# Editing a nanobody against the monooxygenase HmoA

The nanobody in this run covers a patch of HmoA where a helix runs through a short loop into a strand. The helix presents arginines alongside a leucine and a threonine, the loop holds a proline, and the strand and its neighbor contribute a histidine and glutamates. HmoA is a heme-degrading monooxygenase from Streptomycetaceae, and the sequence used may be one domain of it.

Target sequence: MVLEIAAMEIRAGAEDEFTAAYAEVRRSVLTHPGVHEIRLVRGVESTSRFMLLVEWEDVSTHEKFRQSEQFQTWRWTLAPYLAAPSQGEHYRDV

Starting nanobody: QVQLVESGGGLVQAEGSLRLSCLVSGDISSDFILGWYRQAPGKQREFVARIISGDLLVYADSVRGRFTISKDNSKKTLYLQMGSLQPEDTAVYYCRLAQRGSYWGQGTQVTVSS

In silico complex, binder last:
Amino acid sequence: MVLEIAAMEIRAGAEDEFTAAYAEVRRSVLTHPGVHEIRLVRGVESTSRFMLLVEWEDVSTHEKFRQSEQFQTWRWTLAPYLAAPSQGEHYRDV
Amino acid sequence: QVQLVESGGGLVQAEGSLRLSCLVSGDISSDFILGWYRQAPGKQREFVARIISGDLLVYADSVRGRFTISKDNSKKTLYLQMGSLQPEDTAVYYCRLAQRGSYWGQGTQVTVSS
């Protein structure tokens, strides 16, 4: 299993709407077997900065998911709240 | 504080059946992910099945049609009904709760003999 970590910068004042929109699409993403867990955490020091944490079966599973209708819905739903493009990287436990 | 205790593992013949239980103590959030993982000797831990909030069920392809995940909320117990067991299903099976962090049980051994 691998952990994706992606910083998400949210437009100031849109954080609560973003969190509600995330909660609506989270369940759809979790129906994919290769998605084991998804968490969204919010910055304490920077309250418009969020970190998305996704546990994937492997990197190739995440890449295949990016071709899915669920990913398109995810992006369409959440992209309007982003102040900047978001990119994630994959990590393993040490 | 959450604790998970698995039971029901053992030795079973190929094509046999076994039912695993996981007793969950503590508070479970409304956005939970509750499921089973397994680890065979010398292999990475792999996903088996989960229930997510709203009672949606997800299975690994290797067990779909043979295993059934369920829960009993009154007993705070997660189940895995394992049918048509094969030697490849031999592993330590772990119960997992993911809600605000991840909680794991200690595991229960399942051994399928040919």

The structures and all effects on binding are a prediction model's estimates, presumably sensible ones, and none has been measured. Residues are numbered sequentially along each chain, not by an antibody scheme. Every edit is to the binder and is made on the incumbent, the best design up to that point.

Step 1. S53D puts an acid in CDR2, where the serine makes a backbone hydrogen bond to the target's R27. The variant ranks higher and becomes the incumbent. D53 forms salt bridges with the target's R26 and R27, and the binder's D55 also pairs with R27. The binder's Y37 gains a hydrogen bond to the target's H36, while its D31 loses one to R26. Negative charge probably suits this arginine-bearing stretch of helix.

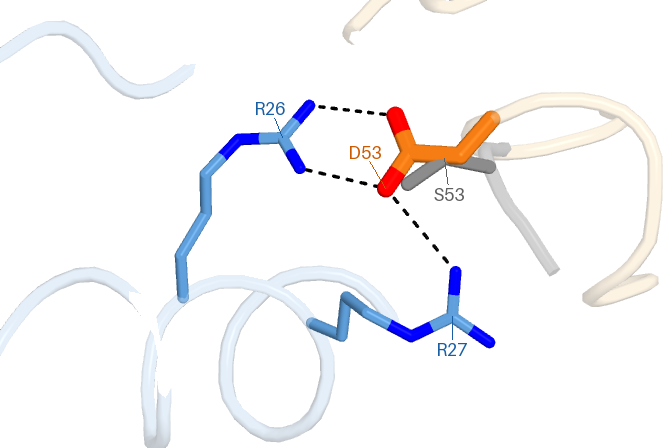
S53D beside the target's R26 and R27, with the old side chain in gray, the new one in orange and target residues in blue. These views use one predicted model apiece and draw its polar contacts as dashes; a bond that most other predictions lack is treated as absent in the text.

Step 2. I52S replaces the CDR2 isoleucine that rests against the target's L30. Predicted binding is weaker, and the edit is dropped. Serine hardly reaches L30, and the binder's D53 and D55 both lose their salt bridges to the target's R27. In this pose, the isoleucine may help seat the loop that carries those acids.

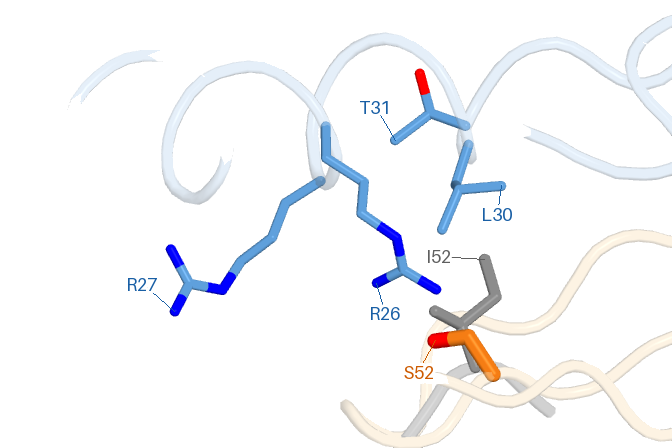
I52S with the target's R26, R27, L30 and T31.

Step 3. I33H changes a CDR1 residue that also leans on the target's L30. This design ranks far lower, and the model cannot place it on the target with confidence. A bulkier, more polar ring is plausibly a poor partner for the leucine, though there are no reliable contacts to confirm that.

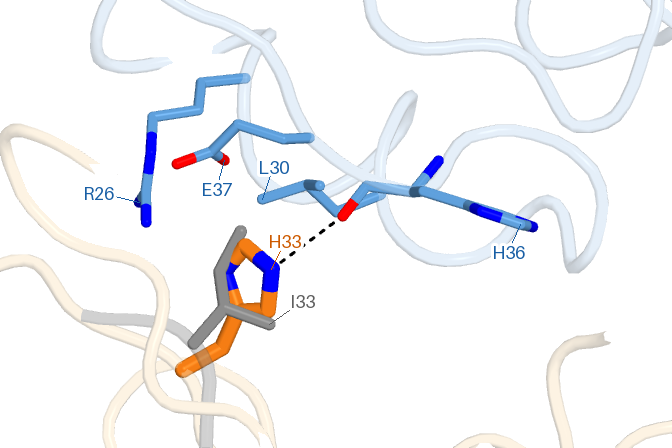
I33H near the target's R26, L30, H36 and E37.

Step 4. S29E+I52S+R100N edits all three CDRs. Neither S29 nor R100 has a steady contact with the target, while I52 lies against its L30. The combination is superior by the score, and all three edits carry forward.

The pose shifts. E29 forms a salt bridge with the target's R26, taking over from the binder's D53, and D55 loses its bridge to R27. N100 hydrogen bonds to the target's Y22 and the backbone of L40, and packs against Y22 and R39. S52 only grazes the helix. The new polar contacts may outweigh an edit that hurt on its own, or the shifted pose may accommodate serine better. This step cannot divide the credit.

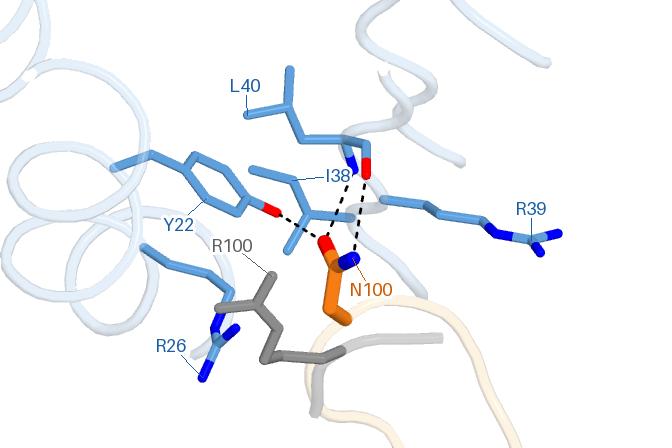
R100N with the target's Y22, R26, I38, R39 and L40, the two designs superimposed.

Step 5. R96N alters a CDR3 arginine that forms salt bridges with the target's E37 and E55, lies against H36 and hydrogen bonds to its backbone. The variant is predicted to bind much more weakly, and no dependable pose emerges. Asparagine is short and neutral, so it presumably cannot serve the two glutamates as arginine does.

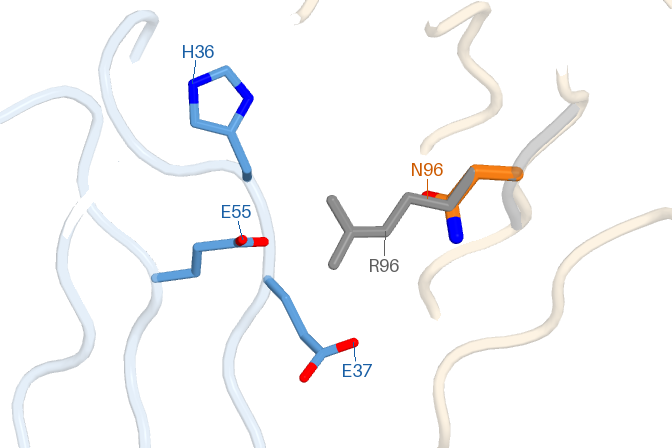
R96N beside the target's H36, E37 and E55, shown as an overlay.

Step 6. S102R lengthens a CDR3 residue that hydrogen bonds to the target's E37, with both backbone and side chain involved. The design is far inferior by the score, and its placement is uncertain. An arginine near a glutamate sounds attractive, but the site probably calls for a small, close-fitting partner. The binder's R96 also already supplies a positive charge there.

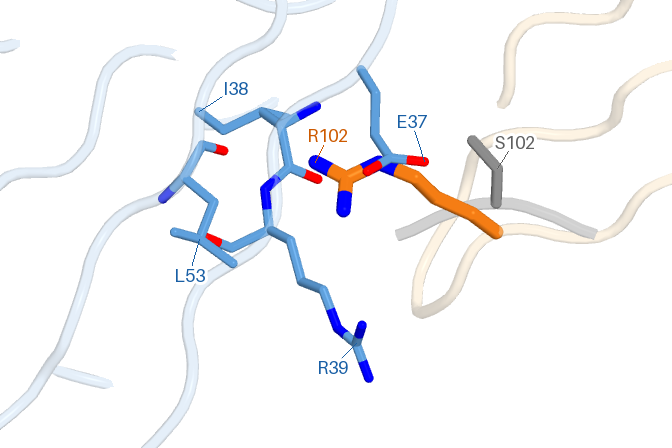
S102R overlaid near the target's E37, I38, R39 and L53.

Step 7. R96P puts proline in place of the arginine that engages the target's H36, E37 and E55. Predicted binding is much weaker, with no trustworthy model of the complex. As with asparagine, losing the charge and reach is the likely cause, and proline may also distort the base of CDR3.

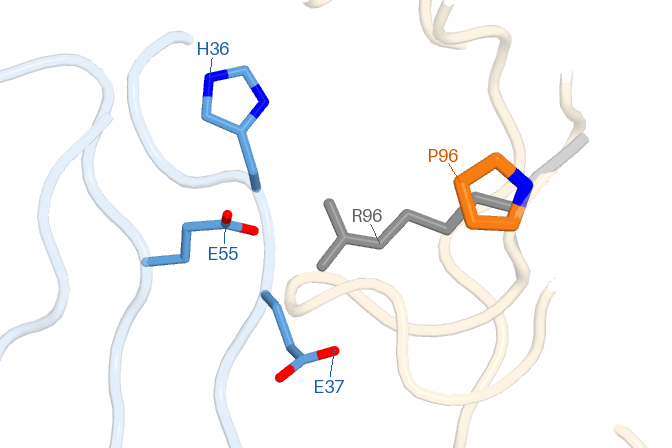
R96P and the target's H36, E37 and E55 in an overlaid view.

Step 8. I33V trims one carbon from the CDR1 side chain that now packs against the target's L30 and T31. The variant ranks higher and takes over as incumbent. Valine keeps both contacts, and the binder's S52 settles against T31. Taken with the histidine result, this suggests a snug site where a compact hydrophobic group lets neighboring residues approach the helix.

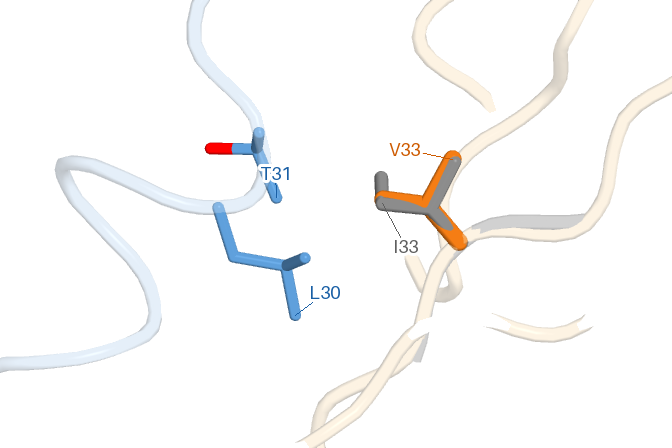
I33V against the target's L30 and T31.

Step 9. R50T shortens the CDR2 residue that hydrogen bonds to the backbone of the target's H32 and V35. It ranks far below the incumbent. The nanobody adopts a different pose, in which T50 merely brushes the target's P33. Reaching the loop's backbone carbonyls seems to require a long hydrogen bond donor, ideally a positively charged one.

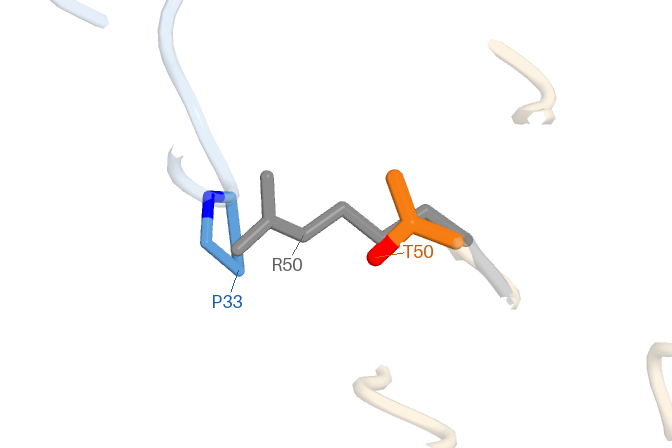
R50T near the target's P33, with the two designs superimposed.

Step 10. D31W places a large aromatic ring in CDR1, where the aspartate rests on the target's R27. The result is far inferior by the score. Tryptophan does touch more of the helix, covering R27, L30 and T31. However, the binder's V33 and S52 both lose the target's T31, and D53 loses its salt bridge to R27. The ring appears to displace more useful contacts, and it also removes an acid from beside the target's arginines.

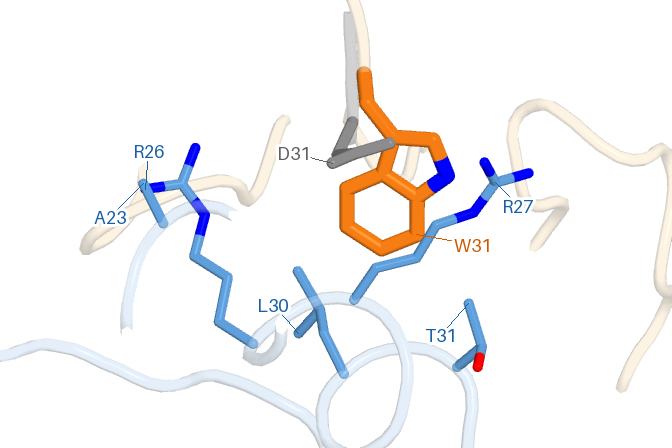
D31W alongside the target's A23, R26, R27, L30 and T31.

Step 11. S102G removes the serine side chain that hydrogen bonds to the target's E37. The design is predicted to bind more weakly. Glycine keeps the backbone hydrogen bond, but the side-chain bond is gone, and the binder's S52 slips off the target's T31. With arginine also disfavored here, serine seems to offer both the small size and the donor that the site suits.

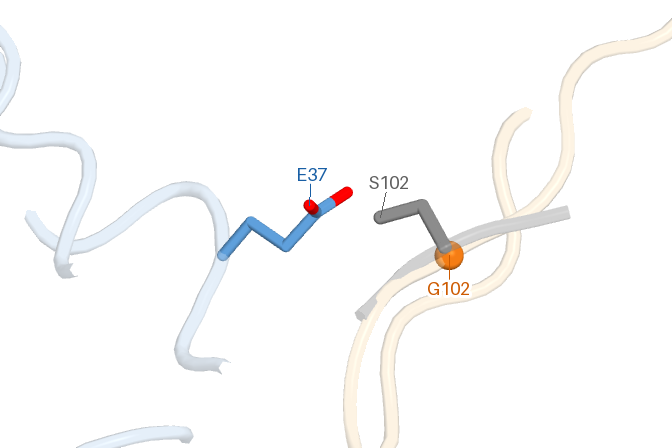
S102G next to the target's E37.

Step 12. F32Y+A98G+N100D changes one residue in CDR1 and two in CDR3. F32 only skims the target's L30, A98 skims L30 and H36, and N100 engages Y22, R39 and the backbone of L40. The combination ranks much lower and yields no convincing pose. Aspartate lacks asparagine's side-chain hydrogen bond donor, and glycine could loosen CDR3, but no single edit can be blamed.

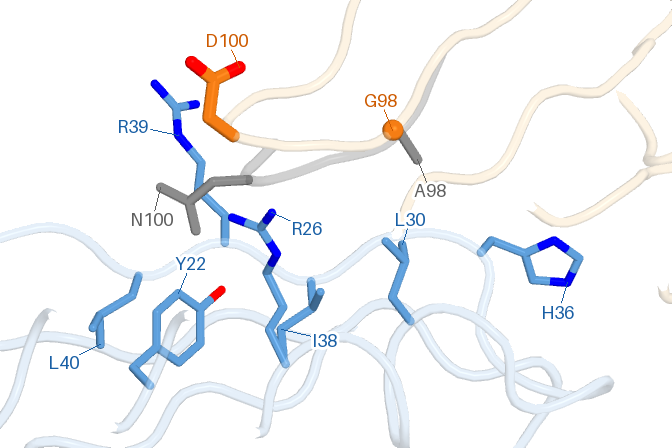
N100D and A98G overlaid near the target's Y22, R26, L30, H36, I38, R39 and L40.

Step 13. A98I enlarges the CDR3 alanine that sits at the edge of contact with the target's L30 and H36. Predicted binding is much weaker. Isoleucine packs against L30, H36 and E37, and the binder's D31 and Q99 gain backbone hydrogen bonds to the target's R26. Yet V33 and S52 lose the target's T31, and N100 no longer packs against its Y22. The added bulk may act as a wedge, loosening the fit on either side.

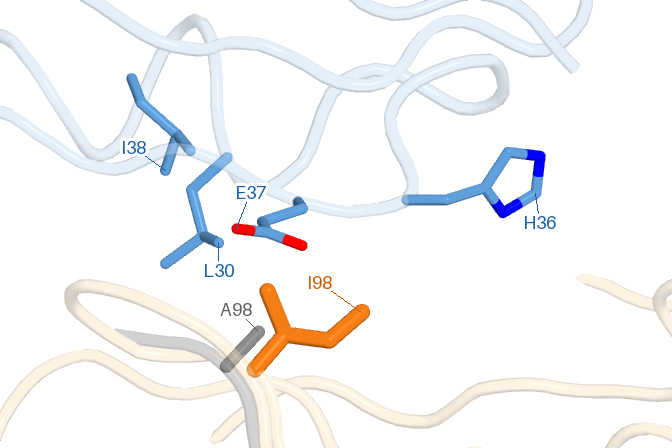
A98I among the target's L30, H36, E37 and I38.

Step 14. R96N is tried on an incumbent that now includes V33, with the arginine still engaging the target's H36, E37 and E55. Once more the variant ranks far lower. This time there is a pose to inspect: N96 makes only glancing contact with H36, and both salt bridges are gone. That supports the idea that the site depends on a long, positive side chain.

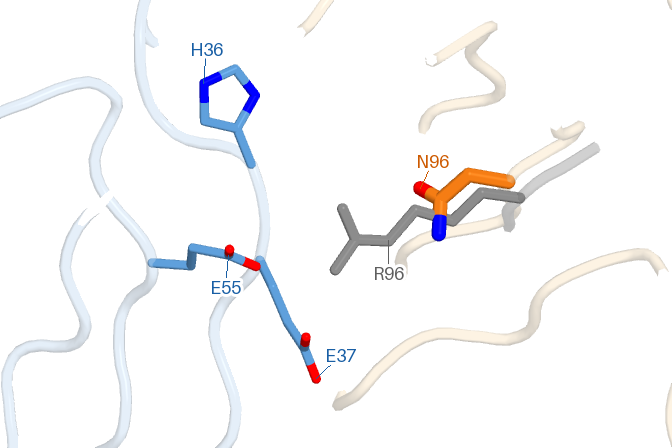
R96N with the target's H36, E37 and E55.

Step 15. R96H offers histidine in place of the arginine that spans the target's E37 and E55 and contacts H36. The design is far inferior by the score, and the model finds no reliable way to dock it. Histidine is shorter and mostly neutral at physiological pH, so it probably shares the shortcomings of asparagine and proline.

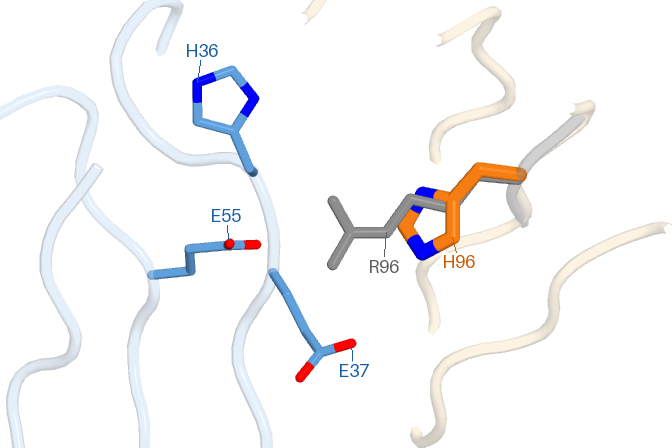
R96H in an overlay with the target's H36, E37 and E55.

Step 16. Q99D adds an acid to CDR3, where glutamine lightly touches the target's R26, L30 and I38. The variant is predicted to bind more weakly. D99 stays just as peripheral and forms no salt bridge. Meanwhile the binder's E29 loses its bridge to R26, and V33 and S52 lose the target's T31. The new charge may unsettle the arrangement around R26, though its own contacts explain little.

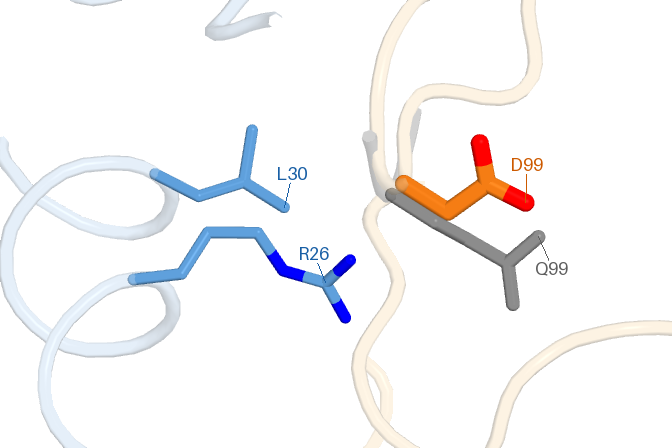
Q99D near the target's R26 and L30.

Step 17. D53T replaces the CDR2 aspartate that pairs with the target's R27. It ranks lower than the incumbent. Threonine makes no lasting contact with the target. Aspartate has now outranked both serine and threonine here, which points to its charge as the useful feature.

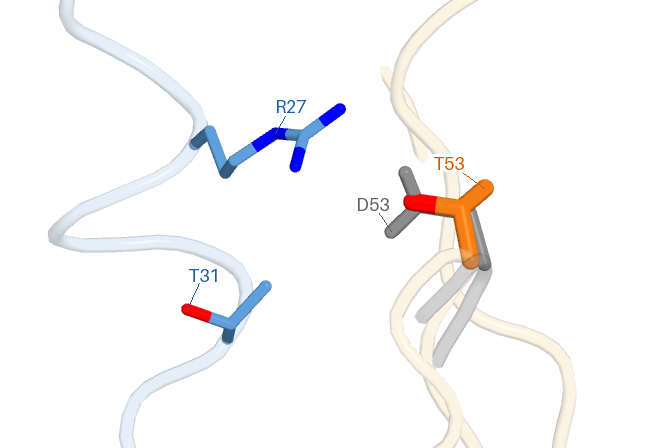
D53T with the target's R27 and T31.

Step 18. R50K exchanges one basic residue for another, where arginine hydrogen bonds to the backbone of the target's H32 and V35. Predicted binding is stronger, and this design becomes the incumbent. Lysine keeps both bonds, adds one to the backbone of the target's P33 and packs against that proline. It retains the reach and charge that threonine lacked, and its compact tip may fit among the loop's carbonyls better than arginine's broad, flat one.

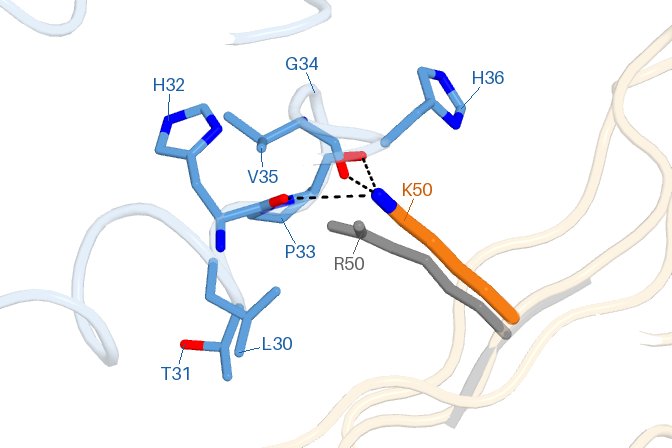
R50K beside the target's stretch from L30 to H36, including H32, P33 and V35.

Step 19. N100G removes the CDR3 side chain that contacts the target's Y22, R39 and L40 backbone. The variant is inferior by the score. G100 and G101 make backbone hydrogen bonds to the target's E37, but the asparagine's contacts vanish. The binder's R96 also loses its salt bridge to E37, and E29 loses its bridge to R26. Asparagine probably anchors CDR3 in a position that supports those other contacts.

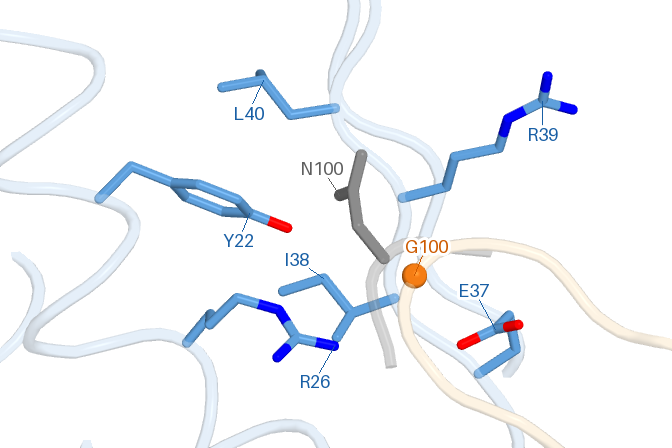
N100G with the target's Y22, R26, E37, I38, R39 and L40.

The best design overall comes from step 18 and carries S29E+I33V+R50K+I52S+D53-forming edit S53D together with R100N. It ranks far above the starting nanobody, and its interface is predicted with confidence.

Final nanobody: QVQLVESGGGLVQAEGSLRLSCLVSGDIESDFVLGWYRQAPGKQREFVAKISDGDLLVYADSVRGRFTISKDNSKKTLYLQMGSLQPEDTAVYYCRLAQNGSYWGQGTQVTVSS

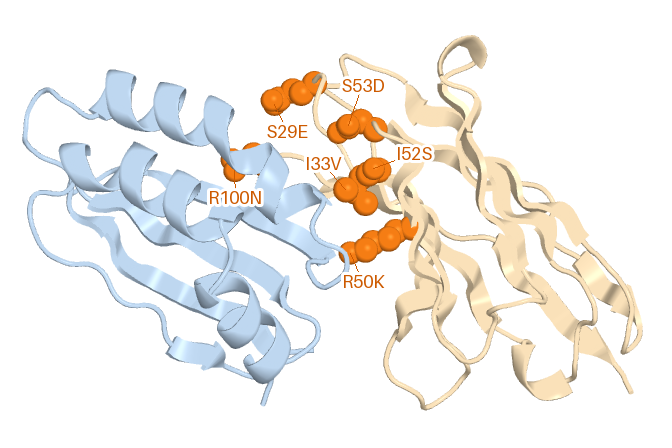
The whole final complex, with the target in pale blue, the binder in pale orange and side chains that differ from the start as orange spheres.

For this target, the predictions favor acids facing the helix. The binder's E29 and D31 pair with the target's R26 in the final model, and D53, the acid with the clearest individual support, pairs with R27. The target's L30 and T31 suit a compact hydrophobic residue, valine, at binder position 33. Serine at 52 fits the final pose, although it was a loss when tried alone.

The target's loop favors a long, basic residue at binder position 50, with lysine ahead of arginine, while L56 and V58 of the binder pack against the loop's P33. Along the strands, the predictions strongly favor keeping R96 opposite the target's E37 and E55. They also favor serine at 102 for E37 and asparagine at 100 for the target's Y22, R39 and L40.

The edits to avoid, by these predictions, are added bulk at binder positions 31, 33, 98 and 102, short or neutral replacements at 50 and 96, glycine at 100 or 102, and aspartate at 99. A larger side chain can touch more of this surface and still rank lower, apparently because it disturbs the contacts around it.